Changing a nanobody against a DUF6922 domain-containing protein

We start with a nanobody of 118 residues, modelled against two helices and the neighbouring loops of a DUF6922 domain-containing protein from the Parcubacteria group. Every structure and outcome here comes from prediction rather than measurement.

Here is the target: MKRLPEIFRSILWSYDFEKCDPKTMKNTIITNTIAYGDLDHWRWIKSFYGVSEVQKTLNNISVSAIRPSAIKLANIMFKS

And here is the starting nanobody: EVQLQASGGGLVQPGGSLRLSCAASGISVSTYFMSWYRQAPGKQREVVATITPQGVIYYQDSVEGRFTISRDMAKNTVYLQMNSLKPEDTAVYFCNAWDVDNGEDDYWGQGTQVTVSS

Numbering runs sequentially along each chain, without an antibody scheme. The binder's Phe33, in CDR1, rests on a hydrophobic patch made of the target's Leu39, Leu73, Ile76 and Met77. CDR2 lies alongside, with Tyr58 reaching the target's loops. CDR3 meets the target's basic Arg43 and Lys46, while the framework engages its Asp40 and Arg67. This is our first baseline, and each change we try is made in the binder.

We begin with F33D, and predicted affinity worsens. The mutant has no reliable pose. Phe33 covered all four residues of the hydrophobic patch, so a short, charged aspartate probably gives up that packing and is costly to bury. We keep the baseline.

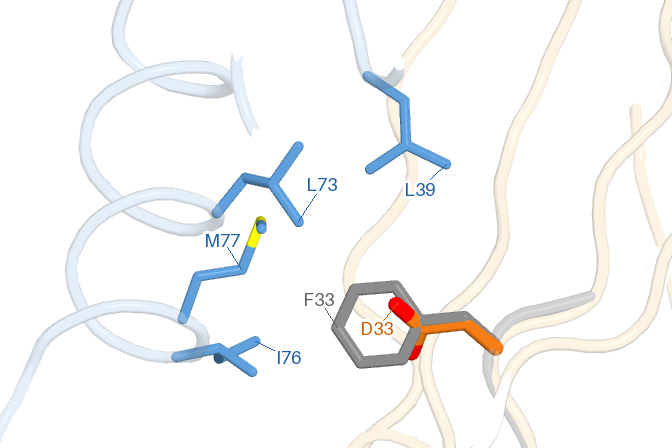
F33D, laid onto the earlier pose by target Leu39, Leu73, Ile76 and Met77, with the old side chain gray, the new one orange and the target's residues blue. Throughout, dashed lines are the polar contacts of just the one model drawn; the text counts only contacts that most of the models share.

Together, V56L and W98F push predicted binding sharply downward. In the baseline, Val56 in CDR2 touches the target's Lys72 and Ile76, and Trp98 in CDR3 lies against its Arg43 and Met77. Both replacements remain hydrophobic, yet no dependable pose emerges. Shape may matter at either site, and we keep neither change.

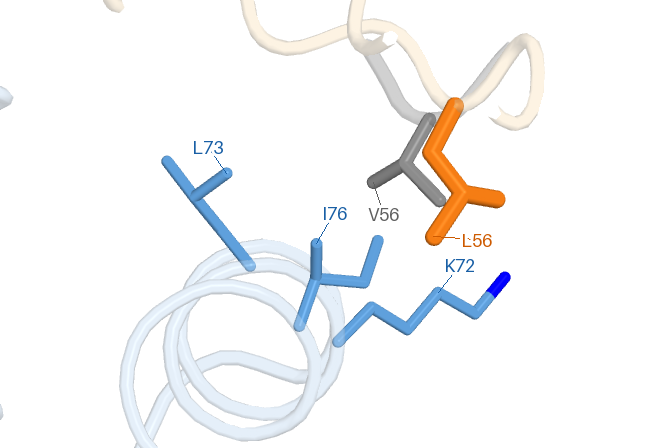
V56L beside target Lys72, Leu73 and Ile76.

With V100L, the modelled interface comes out better than the baseline's. Valine at this CDR3 position touched only the target's Lys46. Leucine keeps that contact and reaches Ile76 and Met77, so its extra length seems to bring the hydrophobic patch within range. This becomes the baseline.

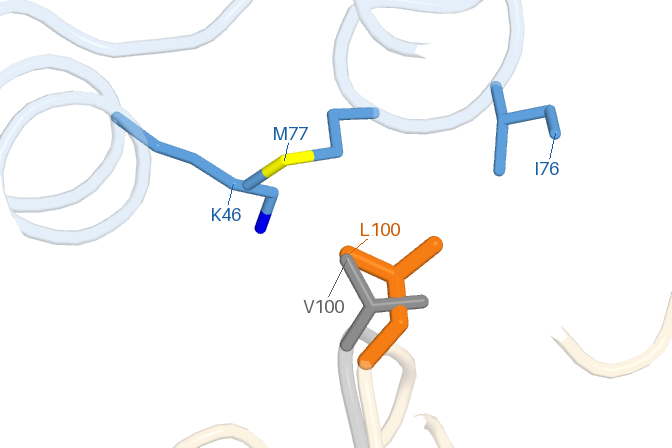
V100L beside target Lys46, Ile76 and Met77.

Next come L100Y and D106K, and predicted affinity worsens greatly. No pose can be trusted here. Asp106, in CDR3, formed a salt bridge with the target's Arg43, and lysine would turn that attraction into repulsion. But the tyrosine also replaces a well-packed leucine, so either could contribute. Both are dropped.

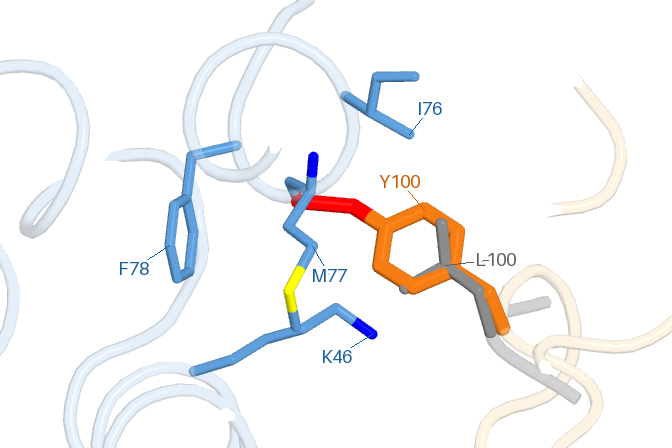
L100Y beside target Lys46, Ile76, Met77 and Phe78.

Pairing Q54R with Y59R sends expected binding far downward. In CDR2, Gln54 lay against the target's Ile76, and the backbone of Tyr59 hydrogen-bonded to its Arg67. The mutant's placement is uncertain, though two added positive charges may sit badly against a face already carrying several. The baseline stands.

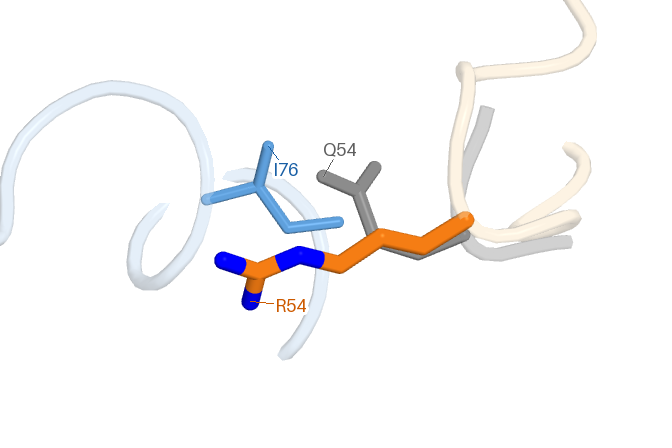
Q54R beside target Ile76.

For T52V with Y58R, the computed interface is better than the baseline's. Val52 only grazes the target's Leu73 and Ile76, where threonine rested on Ile76. Arg58 gives up tyrosine's hydrogen bonds to Gly37 and Arg67, makes one to Ser69, and still lies along Ser69, Ala70 and Leu73. A long chain with a polar tip may suit this edge, but we cannot divide the credit. Both changes enter the baseline.

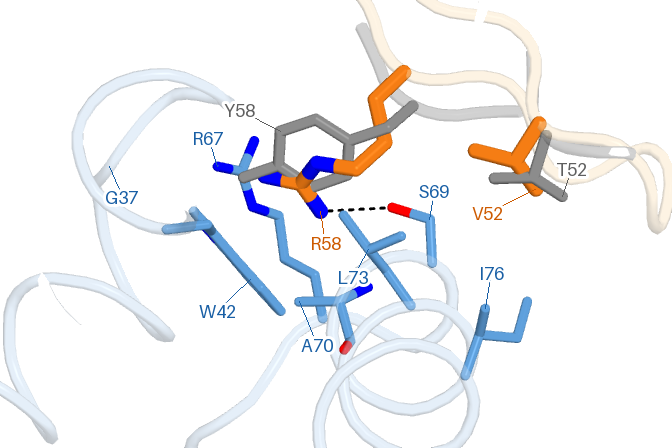
Y58R and T52V with target Gly37, Trp42, Arg67, Ser69, Ala70, Leu73 and Ile76.

Now take R58I with L100Y: predicted affinity is much worse. Isoleucine cannot hydrogen-bond to the target's Ser69, and it loses Ala70. Tyr100 bonds to the backbone of Met77 but leaves Ile76, as does the binder's Phe33. The damage may therefore extend into the central patch, and we keep neither change.

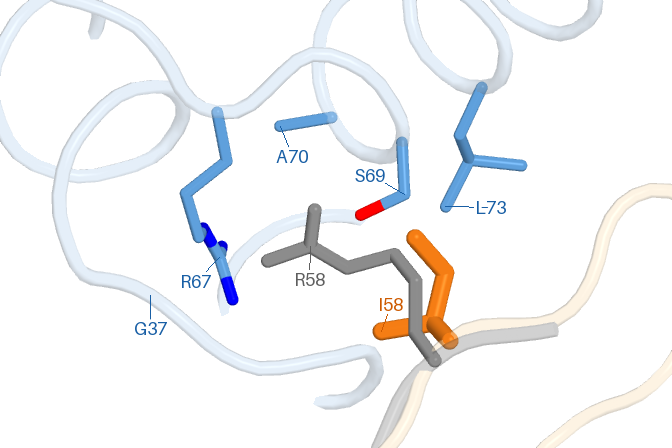
R58I beside target Gly37, Arg67, Ser69, Ala70 and Leu73.

Combining Q54D with R58I drives modelled binding steeply downward. Asp54 still touches the target's Ile76, now setting a charge against a hydrocarbon. Ile58 retains only Leu73. In the framework, Val47 loses the target's Leu39, and Asp61 loses its salt bridge to Arg67. Isoleucine at 58 looks suspect, although it has a partner change both times. The baseline holds.

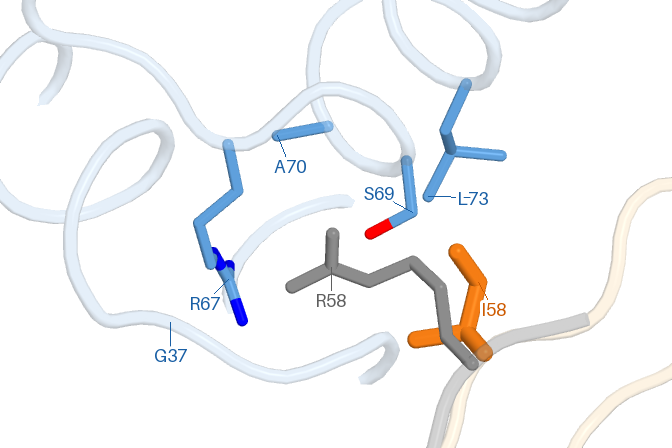
R58I in this mutant, with target Gly37, Arg67, Ser69, Ala70 and Leu73.

With I57V and L100Y, the predicted interface is worse than the baseline's. Ile57, in CDR2, only brushed the target's Ser69, and valine makes no lasting contact. Tyr100 hydrogen-bonds to Lys46 and Met77, and Arg58 gains a bond to Gly37, but again both position 100 and Phe33 lose Ile76. The new bonds apparently fail to repay the lost packing, so we move on without these changes.

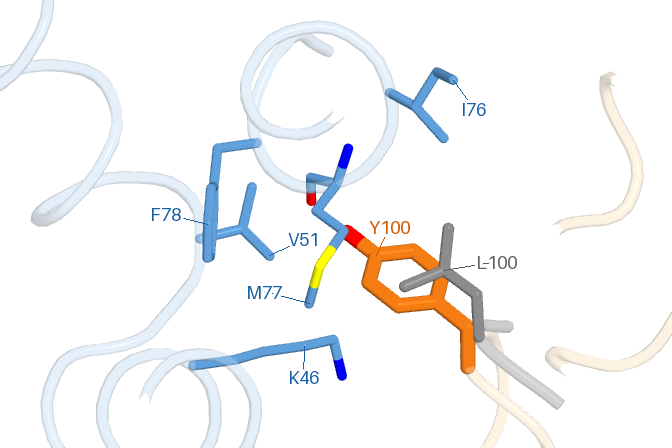
L100Y beside target Lys46, Val51, Ile76, Met77 and Phe78.

We try D105L, and predicted affinity stays about the same. Neither side chain at this CDR3 position keeps contact with the target, which probably explains why even removing a charge matters so little. We retain Asp105.

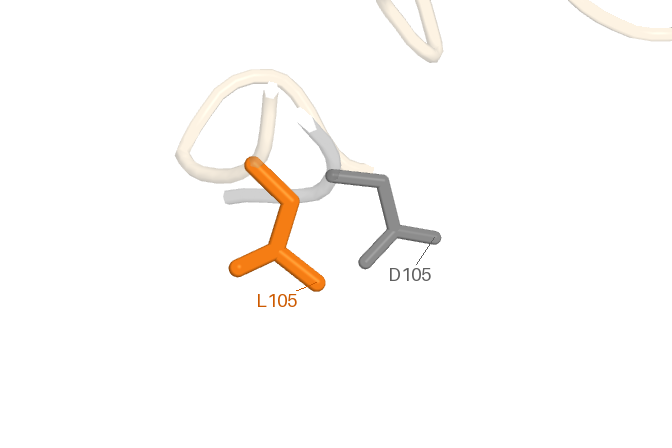
D105L, with no target residue close enough to draw.

Taken together, L100A and D106E push expected binding downward. Glu106 preserves the salt bridge to the target's Arg43. Ala100 makes a backbone hydrogen bond to Lys46, but loses leucine's packing against Lys46, Ile76 and Met77. A methyl group may simply offer too little here. The baseline is unchanged.

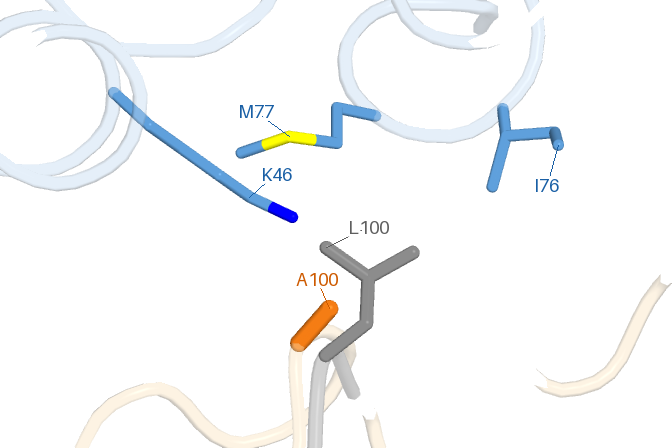
L100A beside target Lys46, Ile76 and Met77.

For F33L with R58L, the modelled interface falls far below the baseline's. Leu33 reaches only the target's Leu39, and Leu58 loses Ala70 and the hydrogen bond to Ser69. The binder's Tyr37 gains a bond to Arg43, but Asp61 loses its salt bridge, and Leu100 slips off Lys46 and Ile76. Being hydrophobic does not seem enough at these sites, and we discard the pair.

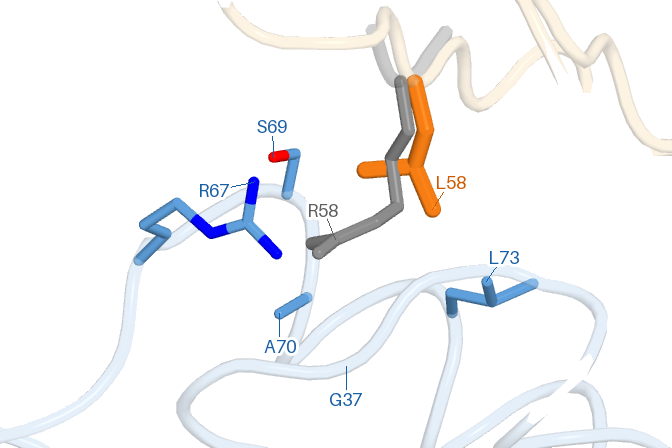
R58L beside target Gly37, Arg67, Ser69, Ala70 and Leu73.

Then we have V56T with D106K, and predicted affinity worsens considerably. Threonine adds a hydroxyl where valine met the target's Lys72 and Ile76, while lysine again replaces the acidic partner of Arg43. Both are plausible liabilities, but without a settled pose we cannot trace the loss. Neither stays.

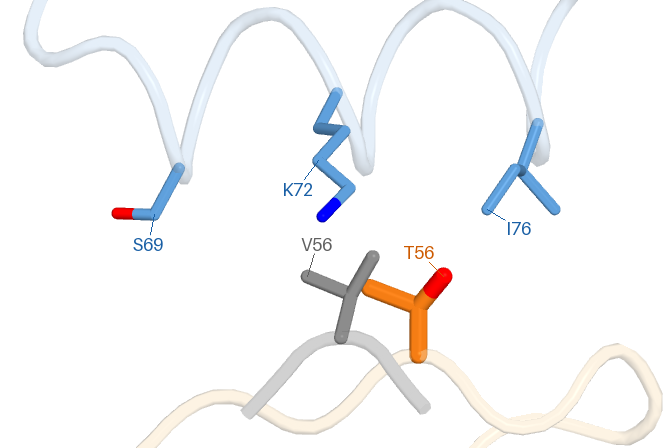
V56T beside target Ser69, Lys72 and Ile76.

Bringing in N96F and L100W moves computed binding a long way downward. In CDR3, Phe96 rests on the target's Arg43, which asparagine only skimmed. Trp100 spreads over Trp42, Arg43, Lys46, Met77 and Phe78, with hydrogen bonds too, and CDR2 picks up contacts. However, Phe33 loses Leu73 and Ile76, and Arg58 loses Ala70. The added bulk may be displacing more valuable packing, so we keep the baseline.

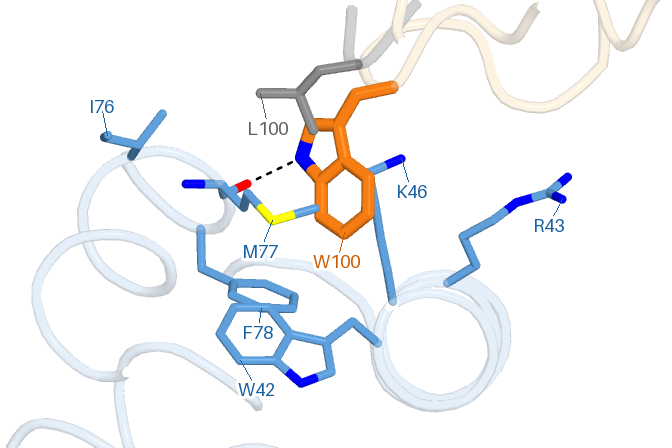
L100W beside target Trp42, Arg43, Lys46, Ile76, Met77 and Phe78.

With R58L and D106E, the expected interface is poorer than the baseline's. Glu106 holds the target's Arg43, and the binder's Glu104 gains a salt bridge to Lys46. Leu58, though, makes only glancing contacts and no bond to Ser69, while Phe33 loses Ile76 and Asp61 loses Arg67. That points tentatively to the leucine. We leave this pair behind.

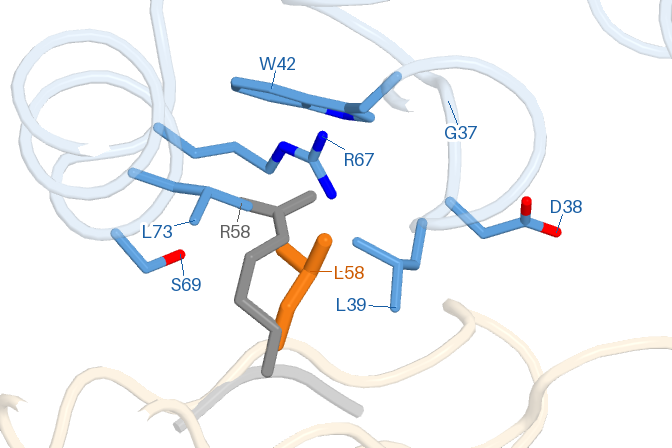
R58L with target Gly37, Asp38, Leu39, Trp42, Arg67, Ser69 and Leu73.

Now consider L100N with D106E: predicted affinity improves. Asn100 gives up the target's Ile76 but stays against Met77, and hydrogen-bonds to Lys46 through both backbone and side chain. Glu106 keeps the salt bridge to Arg43. This mutant differs from the earlier L100A and D106E pair only at 100, so asparagine outperforms alanine there, plausibly by combining polar bonding with modest packing. Glutamate's own contribution is unresolved. Both changes join the baseline.

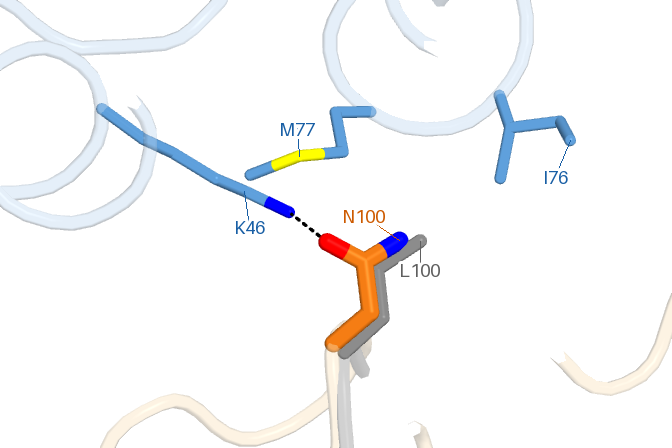
L100N beside target Lys46, Ile76 and Met77.

Adding F33Y and T50N pushes predicted binding downward. Tyr33 keeps only the target's Leu39, losing Leu73, Ile76 and Met77. Asn50, in CDR2, touches Leu39 as threonine did. The binder's Val47 gains Asp40, but Asn100 loses Met77. The hydrophobic patch may accommodate the extra hydroxyl poorly, though the asparagine could share responsibility. The baseline stays.

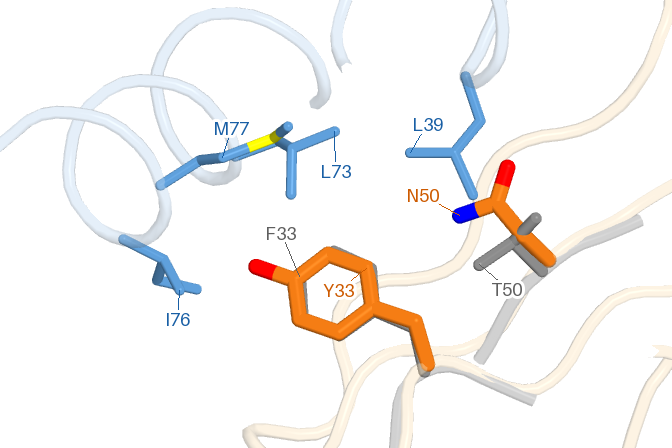
F33Y and T50N beside target Leu39, Leu73, Ile76 and Met77.

Our best design therefore carries T52V, Y58R, V100N and D106E. It is predicted to bind far better than the start, with a confidently modelled interface.

Here is its sequence: EVQLQASGGGLVQPGGSLRLSCAASGISVSTYFMSWYRQAPGKQREVVATIVPQGVIRYQDSVEGRFTISRDMAKNTVYLQMNSLKPEDTAVYFCNAWDNDNGEDEYWGQGTQVTVSS

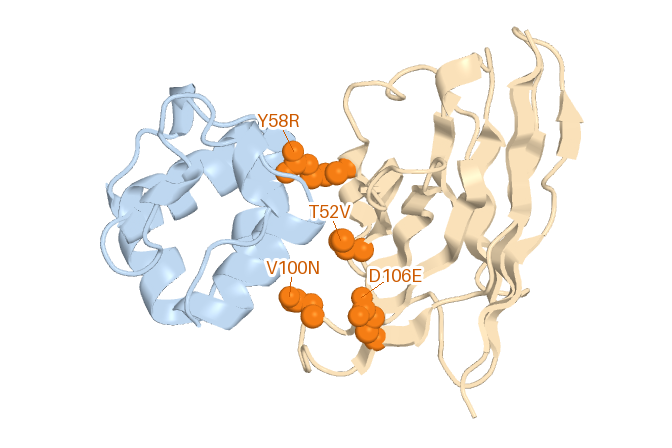
The final complex, with the target pale blue, the binder pale orange and the side chains that differ from the start as orange spheres.

So what does this target want? The predictions favor phenylalanine at binder position 33, covering the target's Leu39, Leu73, Ile76 and Met77, with Thr50, Gln54, Val56 and Trp98 around it. At 58 they favor arginine, which arrived with Val52, over isoleucine or leucine, even though it ends up near the like charge of the target's Arg67. At 100 they favor a medium-sized side chain: leucine for packing, or asparagine, alongside Glu106, for bonding to the target's Lys46. They also favor an acid at 106 facing the target's Arg43, and the best design keeps framework Tyr37, Val47 and Asp61 against the target's Asp40, Leu39 and Arg67.

The predictions argue against aspartate at 33 and, less firmly because the changes came in pairs, against leucine or tyrosine there, lysine at 106, and alanine or large rings at 100. Above all, they favor keeping Phe33 fully seated, since every mutant seen to loosen it fares worse, whatever contacts it gains elsewhere.